# A nanobody against a bacterial DUF5615 domain-containing protein

The surface this nanobody covers is formed mostly by helices and loops, where exposed hydrophobic side chains sit beside charged ones. It belongs to a bacterial DUF5615 domain-containing protein.

Target sequence: MKLLFDHNLSPRLVDRLADMYPNSQHLFLISLDQADDLTVWEYARQSGFTVVTRDADFNELSILRGFPPKVIWIRYGNCSTRQIEEILRSHVEDIQAFDKNPDLGVLTLY

Starting nanobody sequence: QVQLVESGGGMVQPGGSLRLSCAASGFIESIDYMSWVRRAPGKGPEWVSTISIRRGVKNYADSVKGRFTISRDNAKNTLYLQMNSLKPEDTALYYCAALELEPYKTHWGQGTQVTVSS

Backbone model:
Amino acid sequence: MKLLFDHNLSPRLVDRLADMYPNSQHLFLISLDQADDLTVWEYARQSGFTVVTRDADFNELSILRGFPPKVIWIRYGNCSTRQIEEILRSHVEDIQAFDKNPDLGVLTLY
Amino acid sequence: QVQLVESGGGMVQPGGSLRLSCAASGFIESIDYMSWVRRAPGKGPEWVSTISIRRGVKNYADSVKGRFTISRDNAKNTLYLQMNSLKPEDTALYYCAALELEPYKTHWGQGTQVTVSS
Repeated sequence: MKLLFDHNLSPRLVDRLADMYPNSQHLFLISLDQADDLTVWEYARQSGFTVVTRDADFNELSILRGFPPKVIWIRYGNCSTRQIEEILRSHVEDIQAFDKNPDLGVLTLY
Repeated sequence: QVQLVESGGGMVQPGGSLRLSCAASGFIESIDYMSWVRRAPGKGPEWVSTISIRRGVKNYADSVKGRFTISRDNAKNTLYLQMNSLKPEDTALYYCAALELEPYKTHWGQGTQVTVSS
């Protein structure tokens, strides 16, 4: 399972989570940080990424266009990069079950 | 204040190999990542590969995985892209990019042309 982090999350998450979520990426690191959400959506679909975001926009795209890609929506309030890392590590079993579930396109973490 | 100079492009037949280089100079201490990005004729930029400076973690676009290898010589501050099994669809202008995170800033080179044709 590989994650694509939205620009509102730190690119350092790619490196910090490489043990648990290898081959993950961040929009800034692949030069998609200025692309519109639909361009990002199609890239994630074609490349097999699960989108990780703090914004509602990708949840709305999931409703309108379906999945893949799947979306992990982090709805915690003001979080440091360390807290985001811990959220993703501590929910790894829920995230893995979500990835295998053919009927779910959005996982909300709060 | 960061300067990036690419080299090593050229013409090659399908199945051939090229090695691109990107020499980095200037104020490079704040660079966290280096990348290769390509632009095919009439198309937008396509990310190719990224390496983290601190950890050496390498990532590749699916279209090049298994054929291209990114690497860096820390002593020479030089980024490389070894391109094997080249295809006509690899034809593009290849840019070196150096990425800062605080604040987000991308430094671009001028690009080196790779042409794969039979």

All structures and binding outcomes here are computed rather than measured. Each round mutates the parent sequence, meaning the best design so far. Residues are numbered sequentially along each chain, without an antibody numbering scheme.

## Round 1: S52R

Would you expect S52R in CDR2 to loosen the binder's hold? Yes, it is predicted to loosen. Binder S52 only grazes target D15, and although arginine could in principle pair with that acid, the variant cannot be placed reliably. The long side chain may lack room.

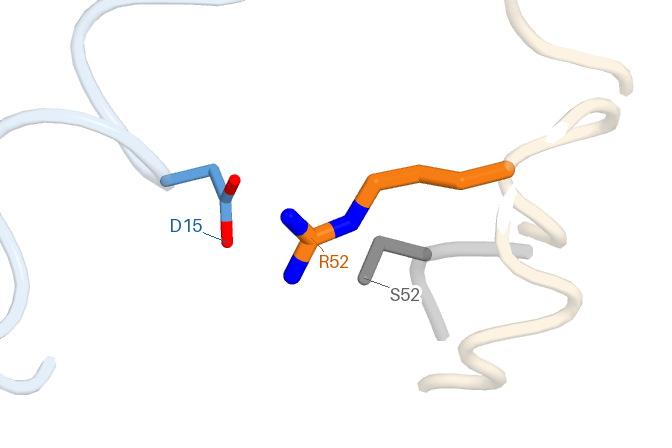
S52R near target D15, with the old side chain gray, the new one orange and target residues blue. Dashes in these pictures mark polar contacts in a single prediction; the text follows the consensus of the predictions, so the two can differ.

## Round 2: N59W and E102A

Would ordering N59W in CDR2 with E102A in CDR3 give you a better binder? No, the prediction is a roughly equivalent one, so the parent stays. W59 rests against target V14 and Q25, which asparagine only brushed, while A102 gives up the salt bridge to target R12. Binder W47 also loses target Q25, and binder D62 loses its salt bridge to target K2. Gains and losses may cancel.

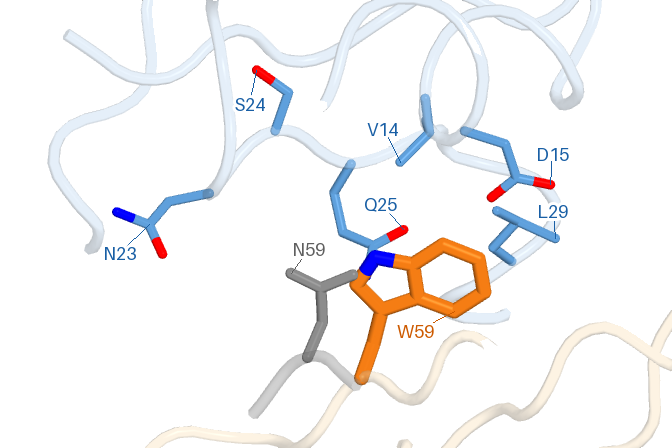
N59W with target V14, N23, S24 and Q25.

## Round 3: D32Q

What is your verdict on D32Q in CDR1: tighter, looser or the same? Looser, by prediction. Binder D32 lies just within reach of target R12, and the variant has no dependable pose. Removing the negative charge may cost an attraction that needs little direct contact.

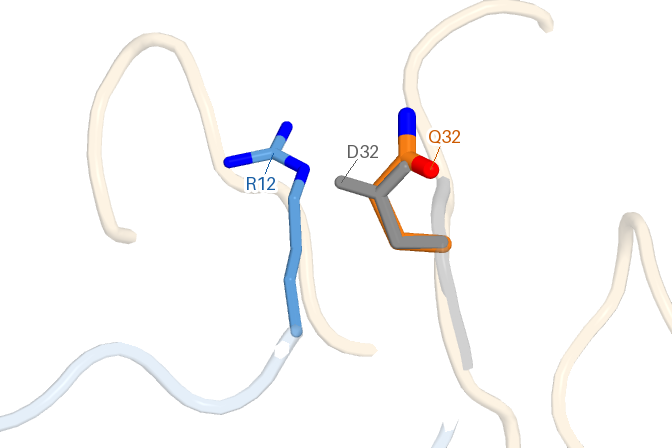
D32Q laid onto the parent's pose, beside target R12.

## Round 4: Y33W

Should Y33W in CDR1 weaken the grip on the target? Yes, the modelled grip weakens. Binder Y33 hydrogen-bonds to target D15 and lies against both D15 and L29. With tryptophan the binding position becomes uncertain, perhaps because the double ring is too large for this space.

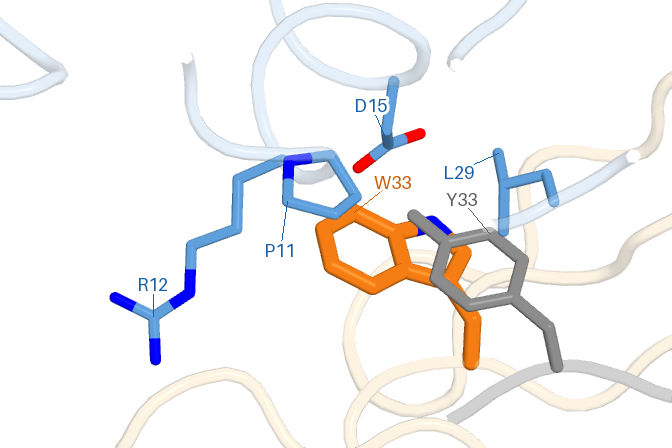
Y33W among target P11, R12, D15 and L29.

## Round 5: L99W and E102W

Would L99W with E102W, both in CDR3, make a better binder? No, a worse one is predicted. In the parent, L99 covers target F28 and L29, and E102 pairs with target R12. No trustworthy complex emerges for the variant, so crowding, the lost charge or both could be responsible.

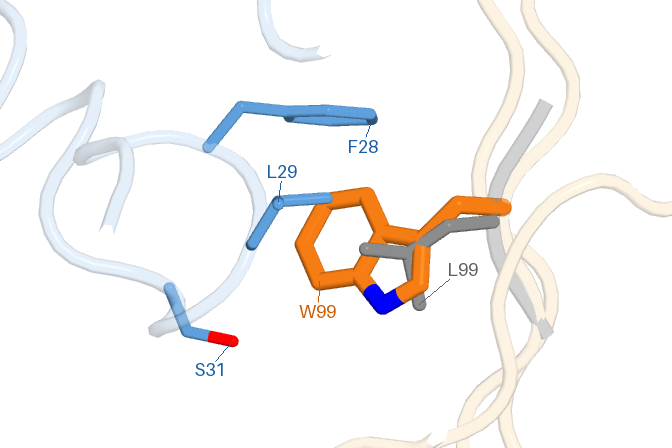
L99W laid onto the parent's pose, near target F28, L29 and S31.

## Round 6: K105M

Is binding tighter, looser or the same with K105M in CDR3? Computed binding is looser. Binder K105 hardly meets target F28, and the methionine variant has no reliable placement. The contacts do not explain this result.

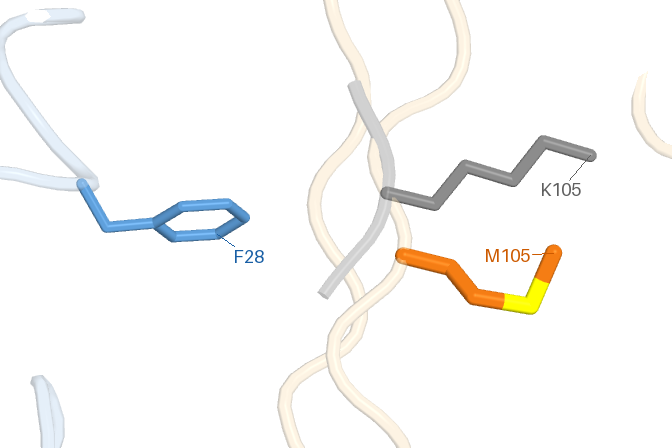
K105M beside target F28.

## Round 7: L101D and Y104L

Would you expect the CDR3 pair L101D and Y104L to loosen the hold? Yes, the predicted hold loosens. Both original side chains lie against target P11 and F28, and binder L101 also meets target R12. The variant's own contacts are uncertain. Burying aspartate against a hydrophobic patch is probably costly, but losing the tyrosine ring may matter too.

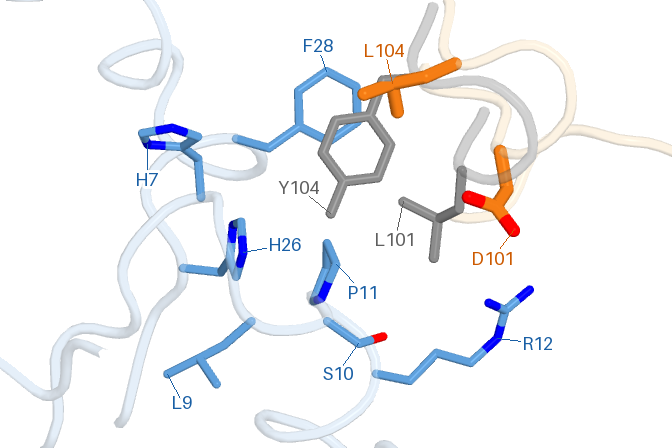
L101D and Y104L laid onto the parent's pose, near target P11, R12 and F28.

## Round 8: Y104R

Would ordering Y104R in CDR3 give you a better binder? Yes, a far better one by prediction, and it becomes the parent sequence. R104 keeps tyrosine's packing against target P11 and F28 and adds hydrogen bonds to the backbone of target H7 and L9. Arginine seems to suit this spot because its hydrocarbon stem can lie along the rings while its tip donates to carbonyl oxygens.

Elsewhere, binder E102 gains packing with target R12. Binder W47 loses target Q25, and the salt bridge from binder D62 to target K2 drops out.

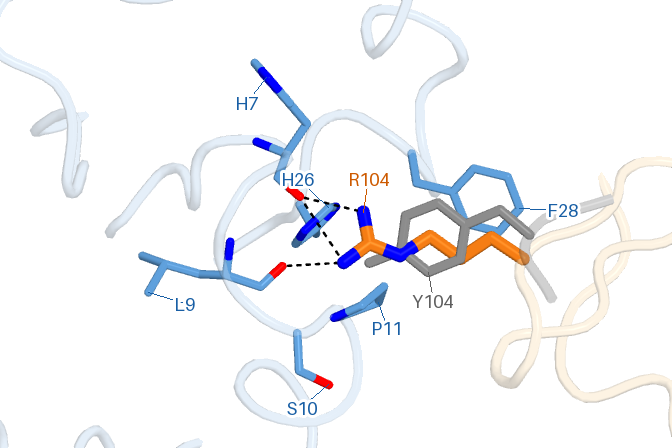
Y104R with target H7, L9, P11 and F28.

## Round 9: L99I and L101H

What is your call on L99I with L101H in CDR3: tighter, looser or the same? The prediction is looser. I99 still covers target F28 and L29. H101 keeps target P11 and R12 and hydrogen-bonds to the latter, but leaves F28.

Binder Y33 trades its hydrogen bond to the target D15 side chain for backbone bonds, and binder T50 loses its bond to the backbone of target L29. The new polar contacts may not repay these losses, though neither mutation can be blamed alone.

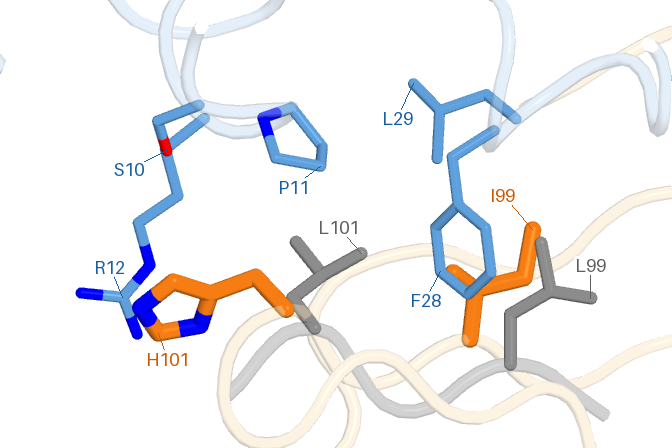
L99I and L101H with target P11, R12, F28 and L29.

## Round 10: Y33F

Would you expect Y33F in CDR1 to loosen the hold? No, it is predicted to tighten, and F33 joins R104 in the parent sequence. Without the hydroxyl, the ring loses its hydrogen bond to target D15 but packs against D15 and L29.

Binder S52 now hydrogen-bonds to that aspartate, binder V57 meets target A18, and binder W47 regains target Q25. A close approach between two positive charges, binder K65 and target K2, also disappears. The smaller ring may let the nanobody settle more comfortably.

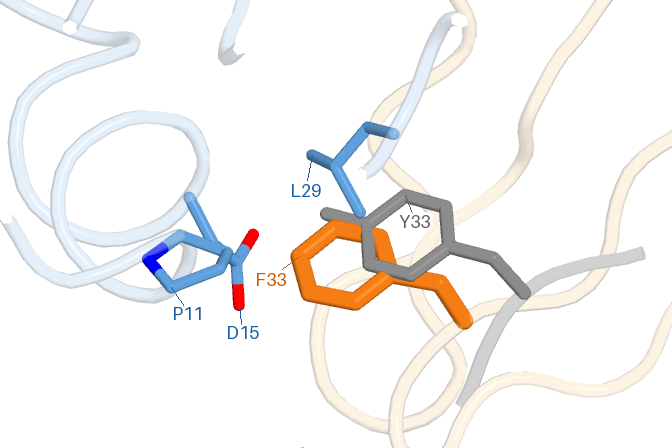
Y33F with target P11, D15 and L29.

## Round 11: N59Q and R104M

Would N59Q in CDR2 with R104M in CDR3 improve on the parent? No, the computed result is a worse binder. Q59 exchanges packing against target Q25 for a hydrogen bond to the backbone of target S24. M104 still covers target P11 and F28 but cannot donate hydrogen bonds to H7 and L9. That loss is the likelier cause, given round 8, although the pair does not isolate it.

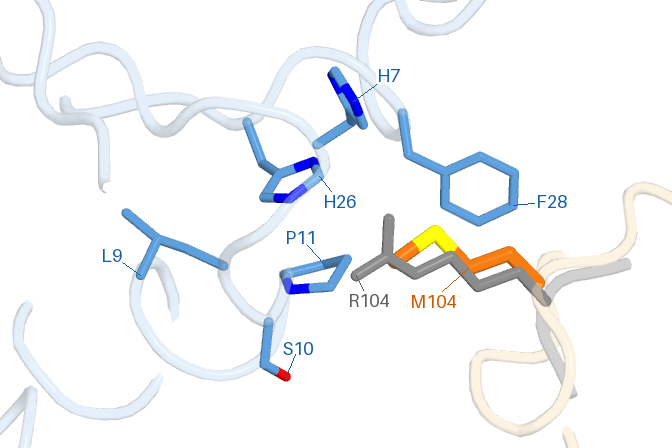
R104M with target H7, L9, P11 and F28.

## Round 12: T106L

Does T106L in CDR3 leave binding tighter, looser or the same? Far looser, in the prediction. Binder T106 only skims target F28, and the variant finds no convincing position. So slight a contact does not explain the drop; threonine may instead support the loop's shape.

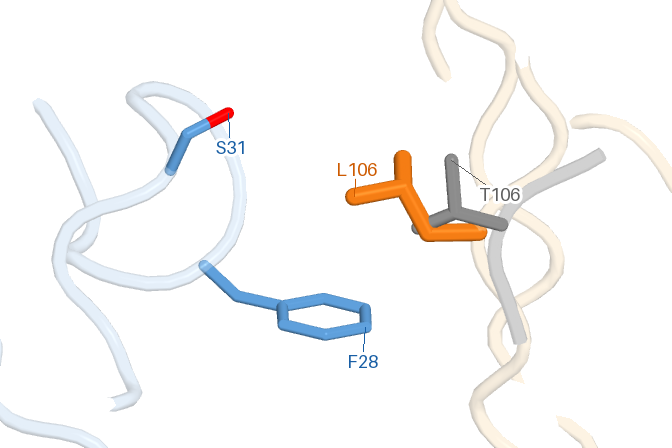
T106L near target F28 and S31.

## Round 13: F33I and E102Q

Should F33I in CDR1 with E102Q in CDR3 loosen the grip? Yes, the modelled grip loosens greatly, leaving no reliable pose. The mutations remove the ring that lies on target D15 and L29 and the charge that pairs with target R12. Since round 2 tolerates losing that charge, albeit alongside another mutation, the ring is the stronger suspect.

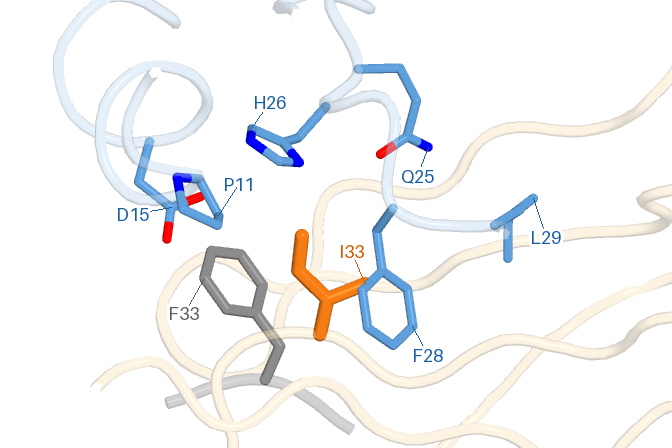
F33I with target P11, D15, F28 and L29.

## Round 14: R55K

Would ordering R55K in CDR2 get you a better binder? No, an about equal one is predicted, and the parent keeps arginine. Binder R55 leans on target D15 and R16, whereas lysine reaches only D15. Both are long and positive, and the extra contact appears to add little.

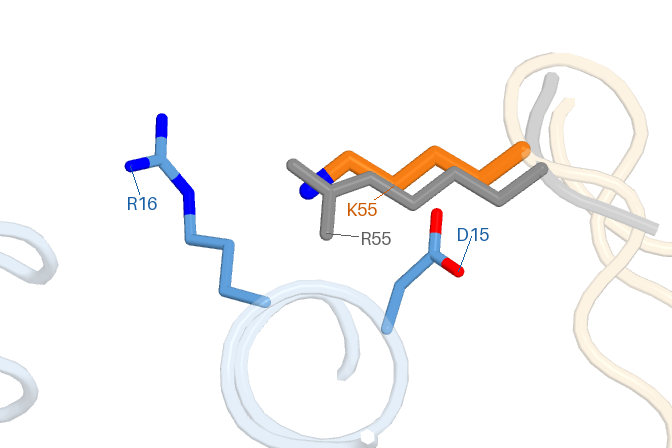
R55K beside target D15 and R16.

## Round 15: L99H and L101I

What is your verdict on L99H with L101I in CDR3: tighter, looser or the same? Predicted binding is tighter, and both enter the parent sequence. H99 keeps target F28 and L29, I101 keeps target P11, R12 and F28, and binder F33 gains target V14. A flat ring and a differently branched side chain may fit the same patch more closely, but the credit belongs to the pair.

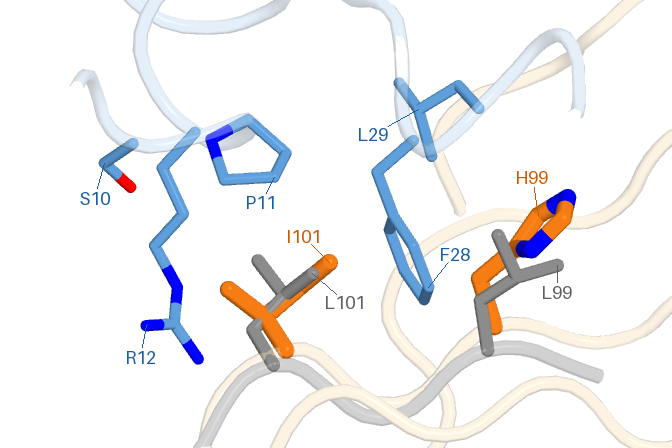
L99H and L101I with target P11, R12, F28 and L29.

## Round 16: F33E

Would you expect F33E in CDR1 to loosen the hold? Yes, it is predicted to loosen sharply. Binder F33 now nestles among target P11, R12, V14, D15 and L29, whereas the glutamate variant cannot be placed with confidence. It probably sacrifices that packing while bringing a negative charge next to target D15.

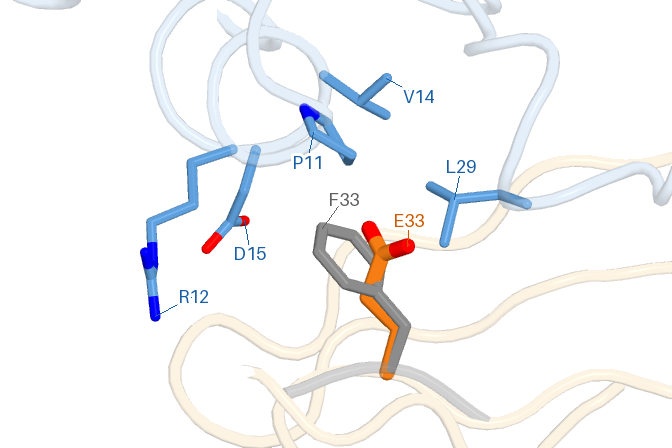
F33E laid onto the parent's pose, among target P11, R12, V14, D15 and L29.

## The best design and what the target favors

The best design comes from round 15 and carries Y33F, L99H, L101I and Y104R. It is predicted to bind far better than the start, with moderate confidence in the modelled interface.

Final sequence: QVQLVESGGGMVQPGGSLRLSCAASGFIESIDFMSWVRRAPGKGPEWVSTISIRRGVKNYADSVKGRFTISRDNAKNTLYLQMNSLKPEDTALYYCAAHEIEPRKTHWGQGTQVTVSS

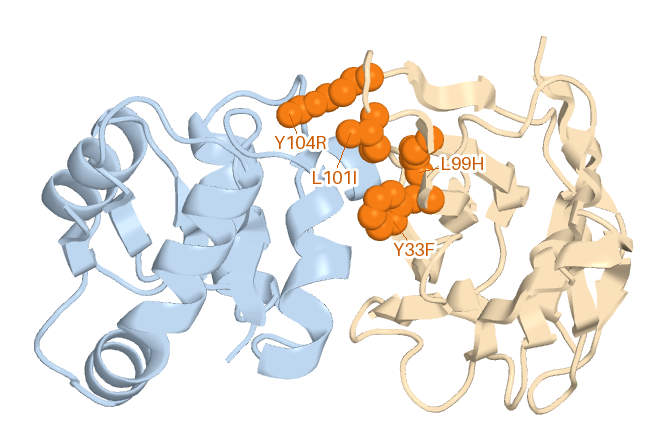
The whole final complex, with the target pale blue, the binder pale orange and side chains that differ from the start as orange spheres.

The predictions favor a binder that covers target P11, F28 and L29 and satisfies the polar groups around them. The clearest preferences are arginine at binder position 104, which combines packing with backbone hydrogen bonds, and phenylalanine at 33. Medium-sized side chains suit 99 and 101, with histidine and isoleucine the best pair tried.

Around this core, the final model pairs binder D32 and E102 with target R12, and binder S52 and R55 with target D15; lysine serves about equally at 55. The framework contributes too, with W47 against target I30 and D62 paired with target K2.

The predictions disfavor tryptophan or glutamate at binder position 33, arginine at 52 and glutamine at 32. Paired mutations also suggest avoiding great bulk at 99 and aspartate or histidine at 101. Finally, they favor keeping binder K105 and T106, where the hydrophobic replacements tried fare worse even though the original residues scarcely reach the target.